# Side-chain replacements in a minibinder against a methylated-DNA–protein-cysteine methyltransferase

## Sequences and site

Target, the methyltransferase from Sutterellaceae: MEEKSVVTMTYQTPCGELLLGTTSGALIQADWVAGWHEATVRARLNRYLGNPVFESGTDPVLEETASQLDDYFAGKRKSFDLPLRFLGTEFQTAVWDSLRKIPFGRVTTYGEIAEAIGKPKAMRAVGIAVGENPFSIIVPCHRVVGRDGSLTGYGGGFDAKRYLLNLEGIRLPSAVQQEFRF

Starting binder, 63 residues: MTPREREIMFKLAEIRESVLVIEDKLMNYDEKSDEEKRKDIEDMLKELDKILAILKEIRDIIQ

A model of the two together, with the target as the first chain:
């Protein structure tokens, strides 16, 4: 049976709005509602799901996703247990799967991800794939930083990345200390 | 953003997805079997045809 529809729901966070999407009992989208990523996410979903119909609504997976996100922002949950379905190339999927292994409260670098997936010379391509993460927060691309601790970019913007890292107890010299100068 | 600009942005995103597929096929290409190489060439050519068609559509919108 072909997947013909995606059910979407918005979710409000302290650091921005997410658009959550499901099809066939699996989460396939959790991305920031911020401008320029809409076209990219839609094109990927259209390619891999065969131009599905998008409809606002809810279902048990969306409700469970929102519940786990509530617990995360309340400090009660450090990892997610959700039926994720990665839609992307083999390389993208390898990178995103590696991101899932970064523990709460820890950071890694793009180079370390490239080594972990067996492609140490592909750091630039890894950076691109990290930026295209389909599941913001749930797959923790916000935990990837530059070798010098710099934030280096994030789909929800630097304020959202700083918020998430601070929530997880991560202190970075350039991001956190500059905002709270003595 | 105008409707025309939004339409062009969606078409550019479609091109980006085709480019990502081609890049994925080229990764470790030399290490693949002859059967895999032949299939990947066919798939990449199909993606190039999609890109060419989309570029023509964008050109028509701009004109």
């Amino acid at each position: 049976m072909e997947e013909k529809s995606v059910v979407t729901m918005t979710y409000q966070t302290p650091c921005g709005e997410l658009l959550l999407g499901t099809t066939s009992g699996a989460l396939i989208q959790a991305d920031w509602v911020a401008g320029w990523h809409e076209a990219t996410v839609r094109a990927r979903l259209n390619r891999y799901l065969g131009n599905p119909v998008f409809e606002s609504g809810t279902d048990p997976v969306l409700e469970e996703t929102a519940s786990q996100l509530d617990d995360y922002f309340a400090g009660k949950r450090k990892s997610f247990d959700l039926p994720l379905r990665f839609l992307g190339t083999e390389f993208q999927t390898a990178v995103w799967d590696s991101l899932r292994k970064i523990p709460f409260g820890r950071v890694t670098t793009y180079g370390e991800i490239a080594e972990a997936i067996g492609k140490p010379k592909a750091m630039r391509a890894v950076g691109i794939a990290v930026g295209e993460n389909p599941f913001s927060i749930i797959v923790p691309c916000h935990r990837v930083v530059g070798r010098d601790g710099s934030l280096t970019g994030y789909g929800g913007g630097f304020d959202a990345k700083r918020y998430l890292l601070n929530l997880e107890g991560i202190r970075l010299p350039s991001a956190v200390q500059q905002e709270f100068r003595f | 953003m105008t409707p025309r600009e939004r339409e062009i942005m969606f078409k550019l995103a479609e091109i980006r997805e085709s480019v990502l597929v081609i890049e994925d096929k080229l990764m470790n290409y030399d290490e693949k079997s002859d059967e895999e190489k032949r299939k990947d060439i066919e798939d990449m050519l199909k993606e190039l045809d999609k890109i060419l068609a989309i570029l023509k559509e964008i050109r028509d919108i701009i004109q």

The target site is largely helical, comprising residues between G35 and Y48, a patch from T89 to Q92, and residues between K119 and E132. The binder meets it mainly through helix 1, while E47 of helix 2 forms a salt bridge with target R47.

All structures and binding outcomes here are computed predictions, not measurements. Each design is made from, and compared with, the best one so far, called the incumbent. Replacements always refer to the binder.

## The central face of helix 1

In silico, D24H improves affinity over the starting binder. D24 hydrogen-bonds to the backbone of target F91 but lies near the like charge of E90. Histidine instead hydrogen-bonds to T89 and rests against T89, F91 and Q92, so both lost repulsion and broader packing may help. Binder M27 also trades target K119 for A125. This design becomes the incumbent.

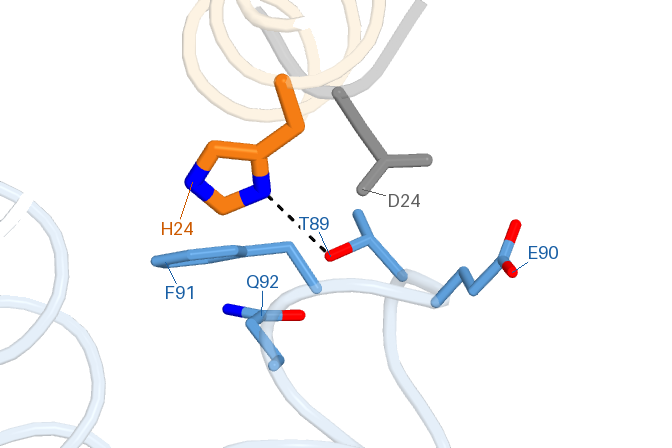
D24H beside target T89, E90, F91 and Q92, with the old side chain gray, the new one orange and target residues blue. Each close-up shows one of several predicted models, with close polar atoms joined by dashes; the discussion ignores those that don't recur across predictions.

The A13G variant is predicted to be a weaker binder than the incumbent. The alanine methyl sits against target A39, whereas glycine only grazes A39 and A43. Lost packing and glycine's low helix propensity probably outweigh a new contact between binder R16 and target T40. A13 stays.

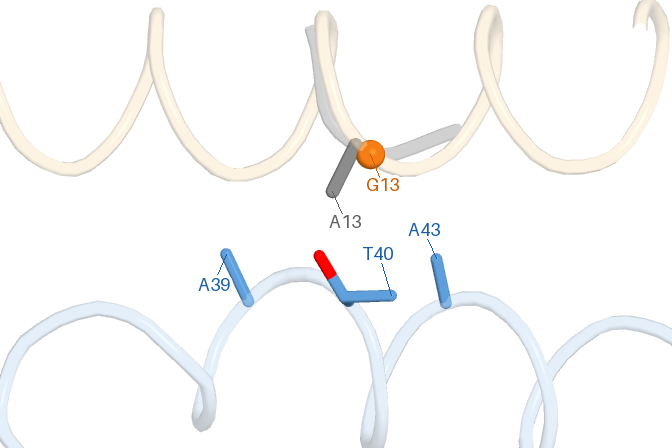
A13G with target A39, T40 and A43.

Should the binder carry H24T, its predicted affinity falls sharply. The model finds no reliable bound arrangement, so new contacts cannot be assigned. Short, branched threonine presumably cannot span target T89, F91 and Q92 as the imidazole does. H24 is retained.

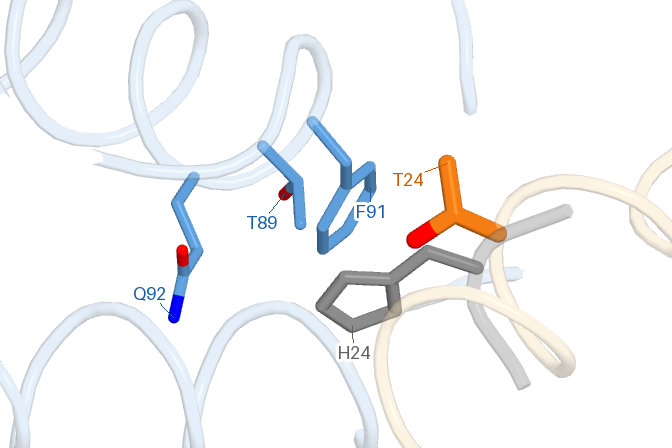
H24T with target T89, F91 and Q92.

The V21M variant is modelled to bind less tightly than the incumbent. Valine, in helix 1, only brushes target R47, Y48 and T89. Methionine reaches T89 properly, and binder R6 gains a salt bridge with target E38. These gains do not explain the decline, and valine is kept.

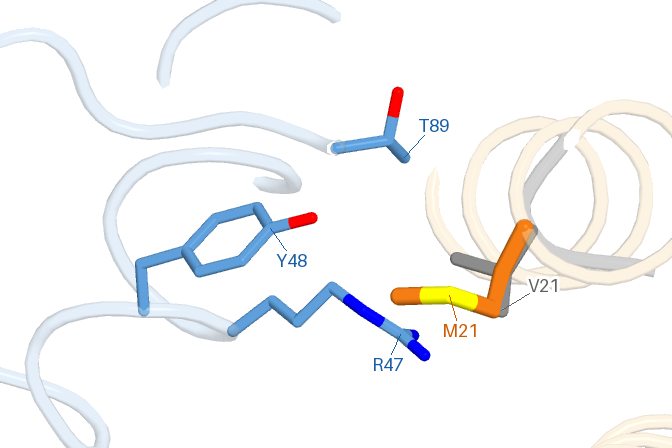
V21M with target R47, Y48 and T89.

## Helix 1 opposite target W36 to R44, and a site on helix 2

If F10L is applied, computed binding goes up. Phenylalanine leans on target A39, while leucine settles against R42 and A43. The smaller aliphatic side chain may fit this helical surface better than a rigid ring. F10L joins the incumbent.

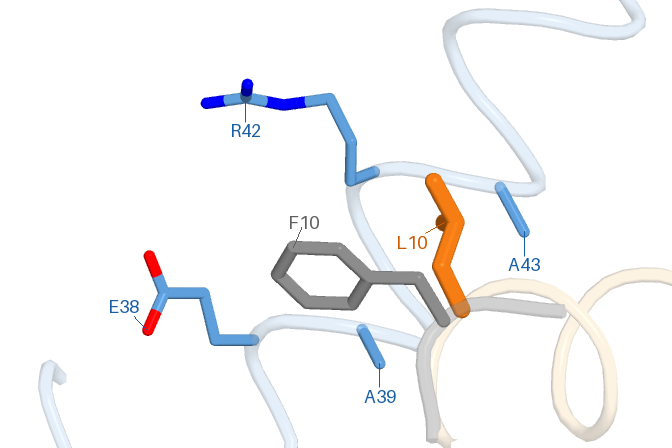
F10L with target E38, A39, R42 and A43.

All told, the E42S variant is expected to bind no differently. Neither glutamate nor serine at this helix 2 position makes lasting contact with the target, which fits the indifference to charge and size. The replacement is not carried forward.

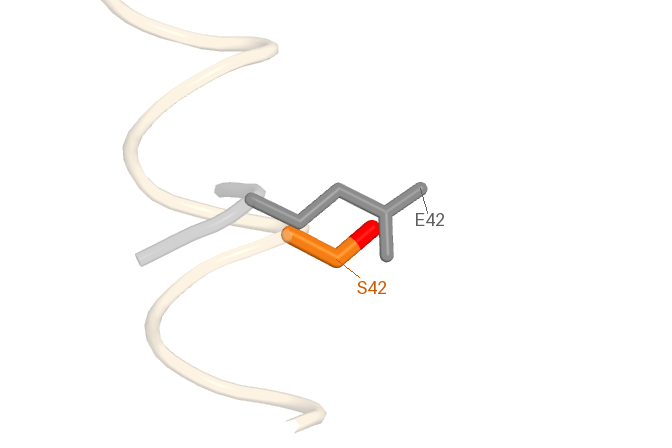
E42S, with no target residue near enough to be drawn.

In silico, E17R drops affinity far below the incumbent's. Glutamate lies against target A43 and R44, whereas the arginine variant yields no dependable model of the complex. A positive charge close to target R44 and R47 is a likely cause. E17 remains.

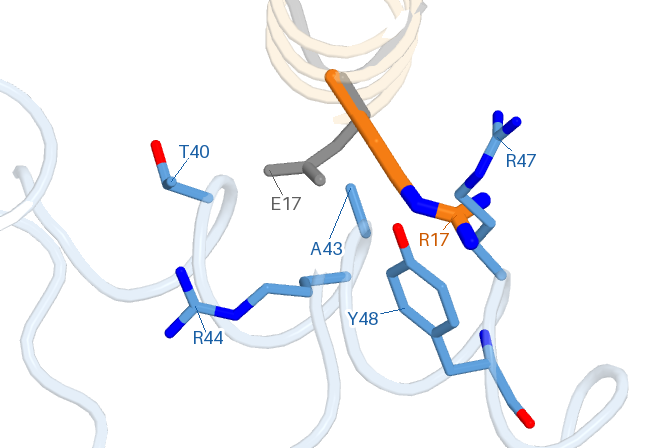
E17R laid onto the incumbent's pose, with target T40, A43, R44, R47 and Y48.

The R16Y variant is a stronger binder than the incumbent in the prediction. Arginine scarcely reaches target T40, but tyrosine covers both W36 and T40. Binder M9 also gains target G35 and A39, and binder L12 gains W36, although binder E17 loses A43. A nonpolar cluster around the tryptophan plausibly accounts for the gain, and R16Y is adopted.

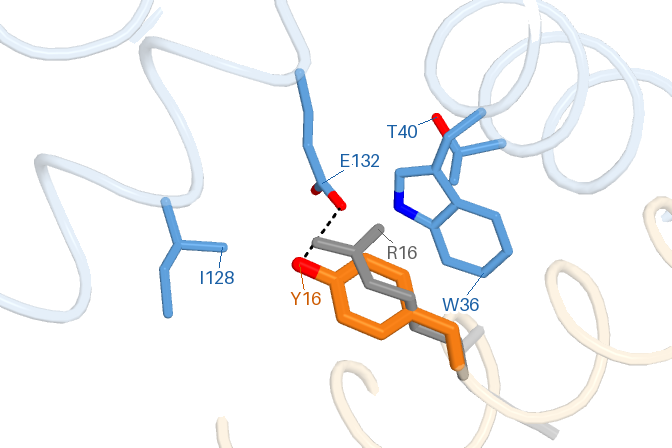
R16Y with target W36, T40, I128 and E132.

Should the binder carry Y16M, its modelled affinity holds steady. Methionine keeps the contact with target W36 but not T40, and binder S18 loses a hydrogen bond to target R47. Nonpolar cover for W36 therefore seems to matter more than an aromatic ring. The incumbent keeps Y16.

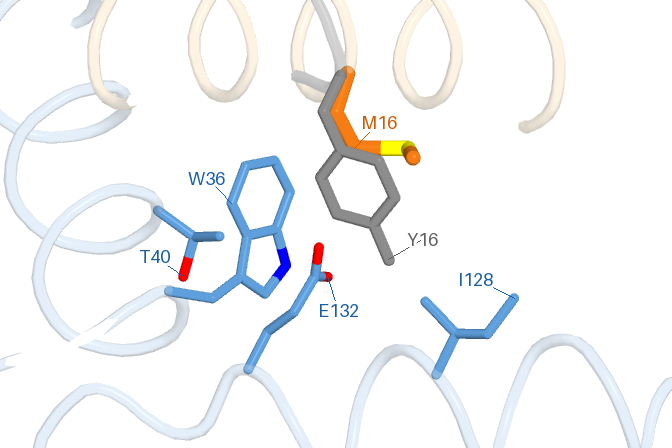
Y16M with target W36, T40, I128 and E132.

## Helix 1 opposite target A43 and K119 to I128

The E14T/N28D variant is predicted to bind more tightly than the incumbent. Position 14 only skims target A43 as either residue. At position 28, a hydrogen bond to target K119 becomes a salt bridge. That charge pair is the more visible explanation, but neither replacement is tested alone. Both are carried forward.

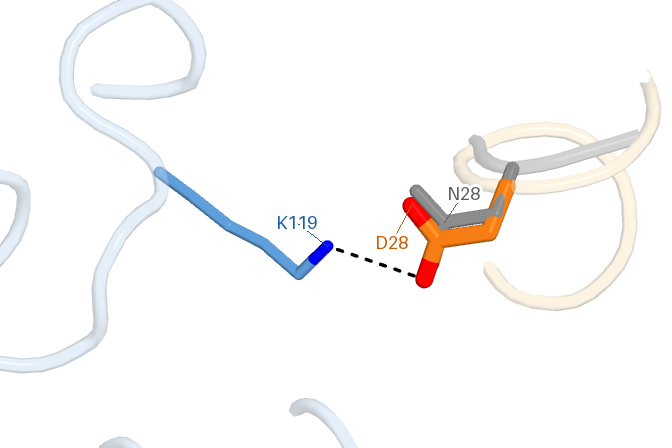
N28D with target K119.

If E23R is applied, predicted binding stays flat. Glutamate has marginal contact with target R124 and A125, while arginine lies against A125. Binder M27 also gains A125 and binder Y16 hydrogen-bonds to target E132, but binder L20 loses target I128. These changes may cancel, and E23 stays.

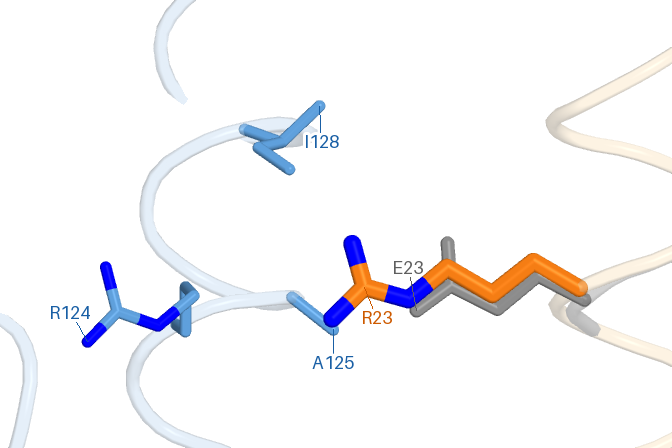
E23R with target R124, A125 and I128.

All told, the A13F/E23W variant binds more weakly in the model. A13 by now nestles among target W36, A39 and T40, and phenylalanine keeps only A39 and T40. Tryptophan at 23 adds packing against target A125 and I128. Binder L12 and Y16 both lose W36, with Y16 turning from T40 to target E132, while binder E17 regains target A43. Crowding at 13 could explain the decline, though the replacements are not separated. Neither is kept.

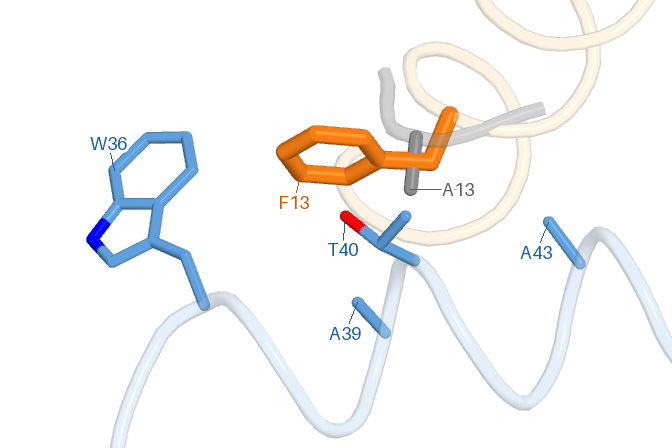
A13F with target W36, A39, T40 and A43.

## Around target R47 and W36

In silico, E47D leaves affinity on par with the incumbent's. The shorter acid on helix 2 preserves the salt bridge with target R47, and binder V21 picks up target T89. Either carboxylate length appears to serve, and E47 is retained.

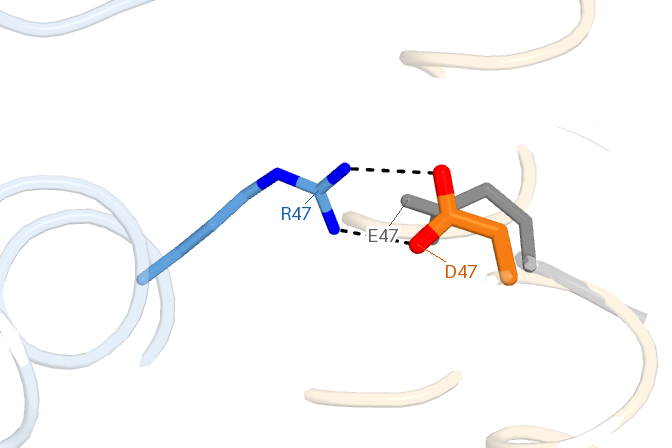
Binder E47D with target R47.

The M9Q variant is predicted to be no different from the incumbent in binding. Glutamine keeps methionine's contact with target W36 and adds A39, while binder L20 loses target I128. This early position in helix 1 seems to tolerate a polar side chain of similar length. M9 stays.

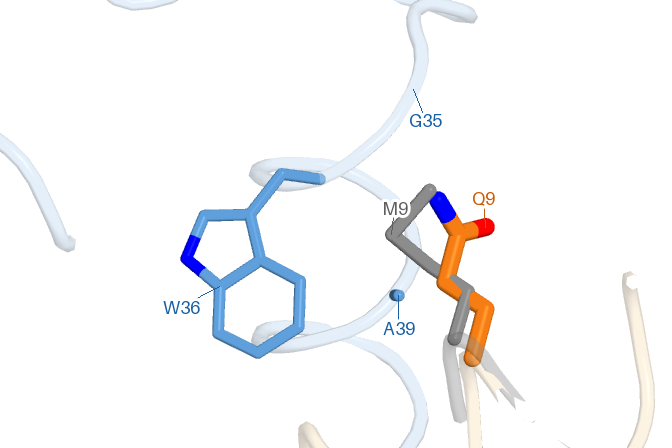
M9Q with target G35, W36 and A39.

Should the binder carry A13Y, its computed affinity falls steeply. Tyrosine still touches target W36, A39 and T40, but the binder shifts on the target. Binder L12 loses W36, and binder Y16 loses W36 and T40. The ring probably wedges the surfaces apart where only a small side chain fits. A13 is kept.

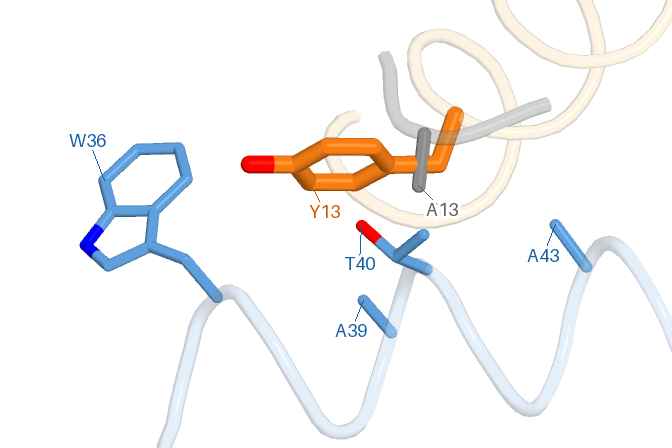
A13Y with target W36, A39, T40 and A43.

The Y16F variant is expected to bind about as tightly as the incumbent. Phenylalanine preserves the packing against target W36 and T40 and also meets E132. The tyrosine hydroxyl thus looks dispensable, consistent with the methionine result. The incumbent is unchanged.

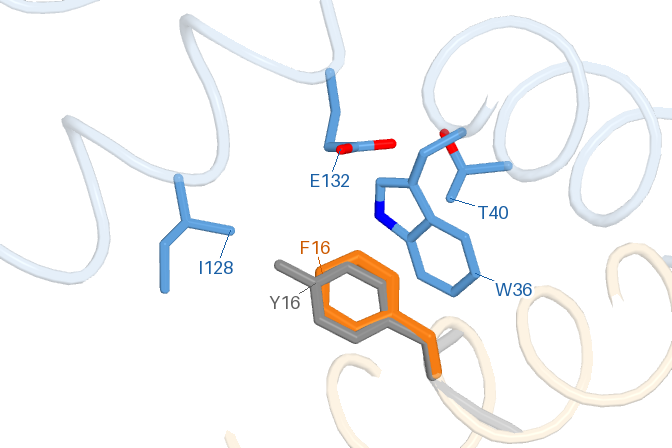
Y16F with target W36, T40, I128 and E132.

## The interface as a whole

The best design is F10L/E14T/R16Y/D24H/N28D. It is predicted to bind far more strongly than the starting binder, and its interface is modelled with confidence.

Final binder: MTPREREIMLKLATIYESVLVIEHKLMDYDEKSDEEKRKDIEDMLKELDKILAILKEIRDIIQ

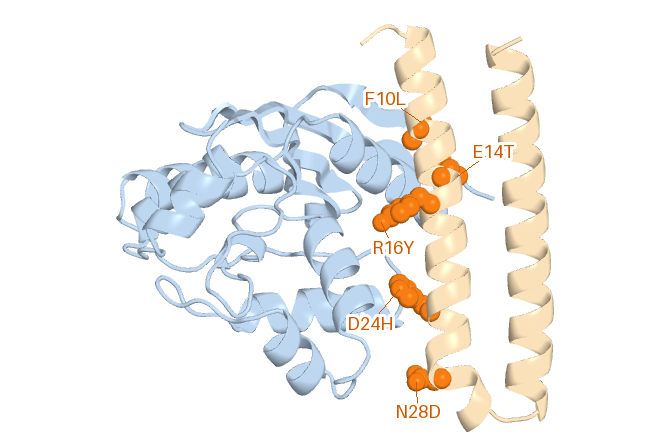
The final complex, with the target pale blue, the binder pale orange and side chains that differ from the start as orange spheres.

The predictions favor a helix that covers target W36 with nonpolar side chains. Binder position 16 does comparably with tyrosine, phenylalanine or methionine, supported by L12 and by methionine or glutamine at 9. Position 13 favors alanine against target W36, A39 and T40, and position 10 prefers leucine to phenylalanine against target R42 and A43. Further along, binder H24 fits target T89, F91 and Q92, while binder V21, L20 and M27 rest against target R47, I128 and F91, respectively.

The target's basic residues are met by acids: binder E17 pairs with R44, glutamate or aspartate at binder 47 with R47, and binder D28 with K119, although D28 is assessed only alongside T14. The predictions argue most strongly against tyrosine at binder position 13, arginine at 17 and threonine at 24. They also disfavor glycine at 13, methionine at 21 and the A13F/E23W pair, and they prefer a nonpolar residue to arginine at 16 and histidine to aspartate at 24.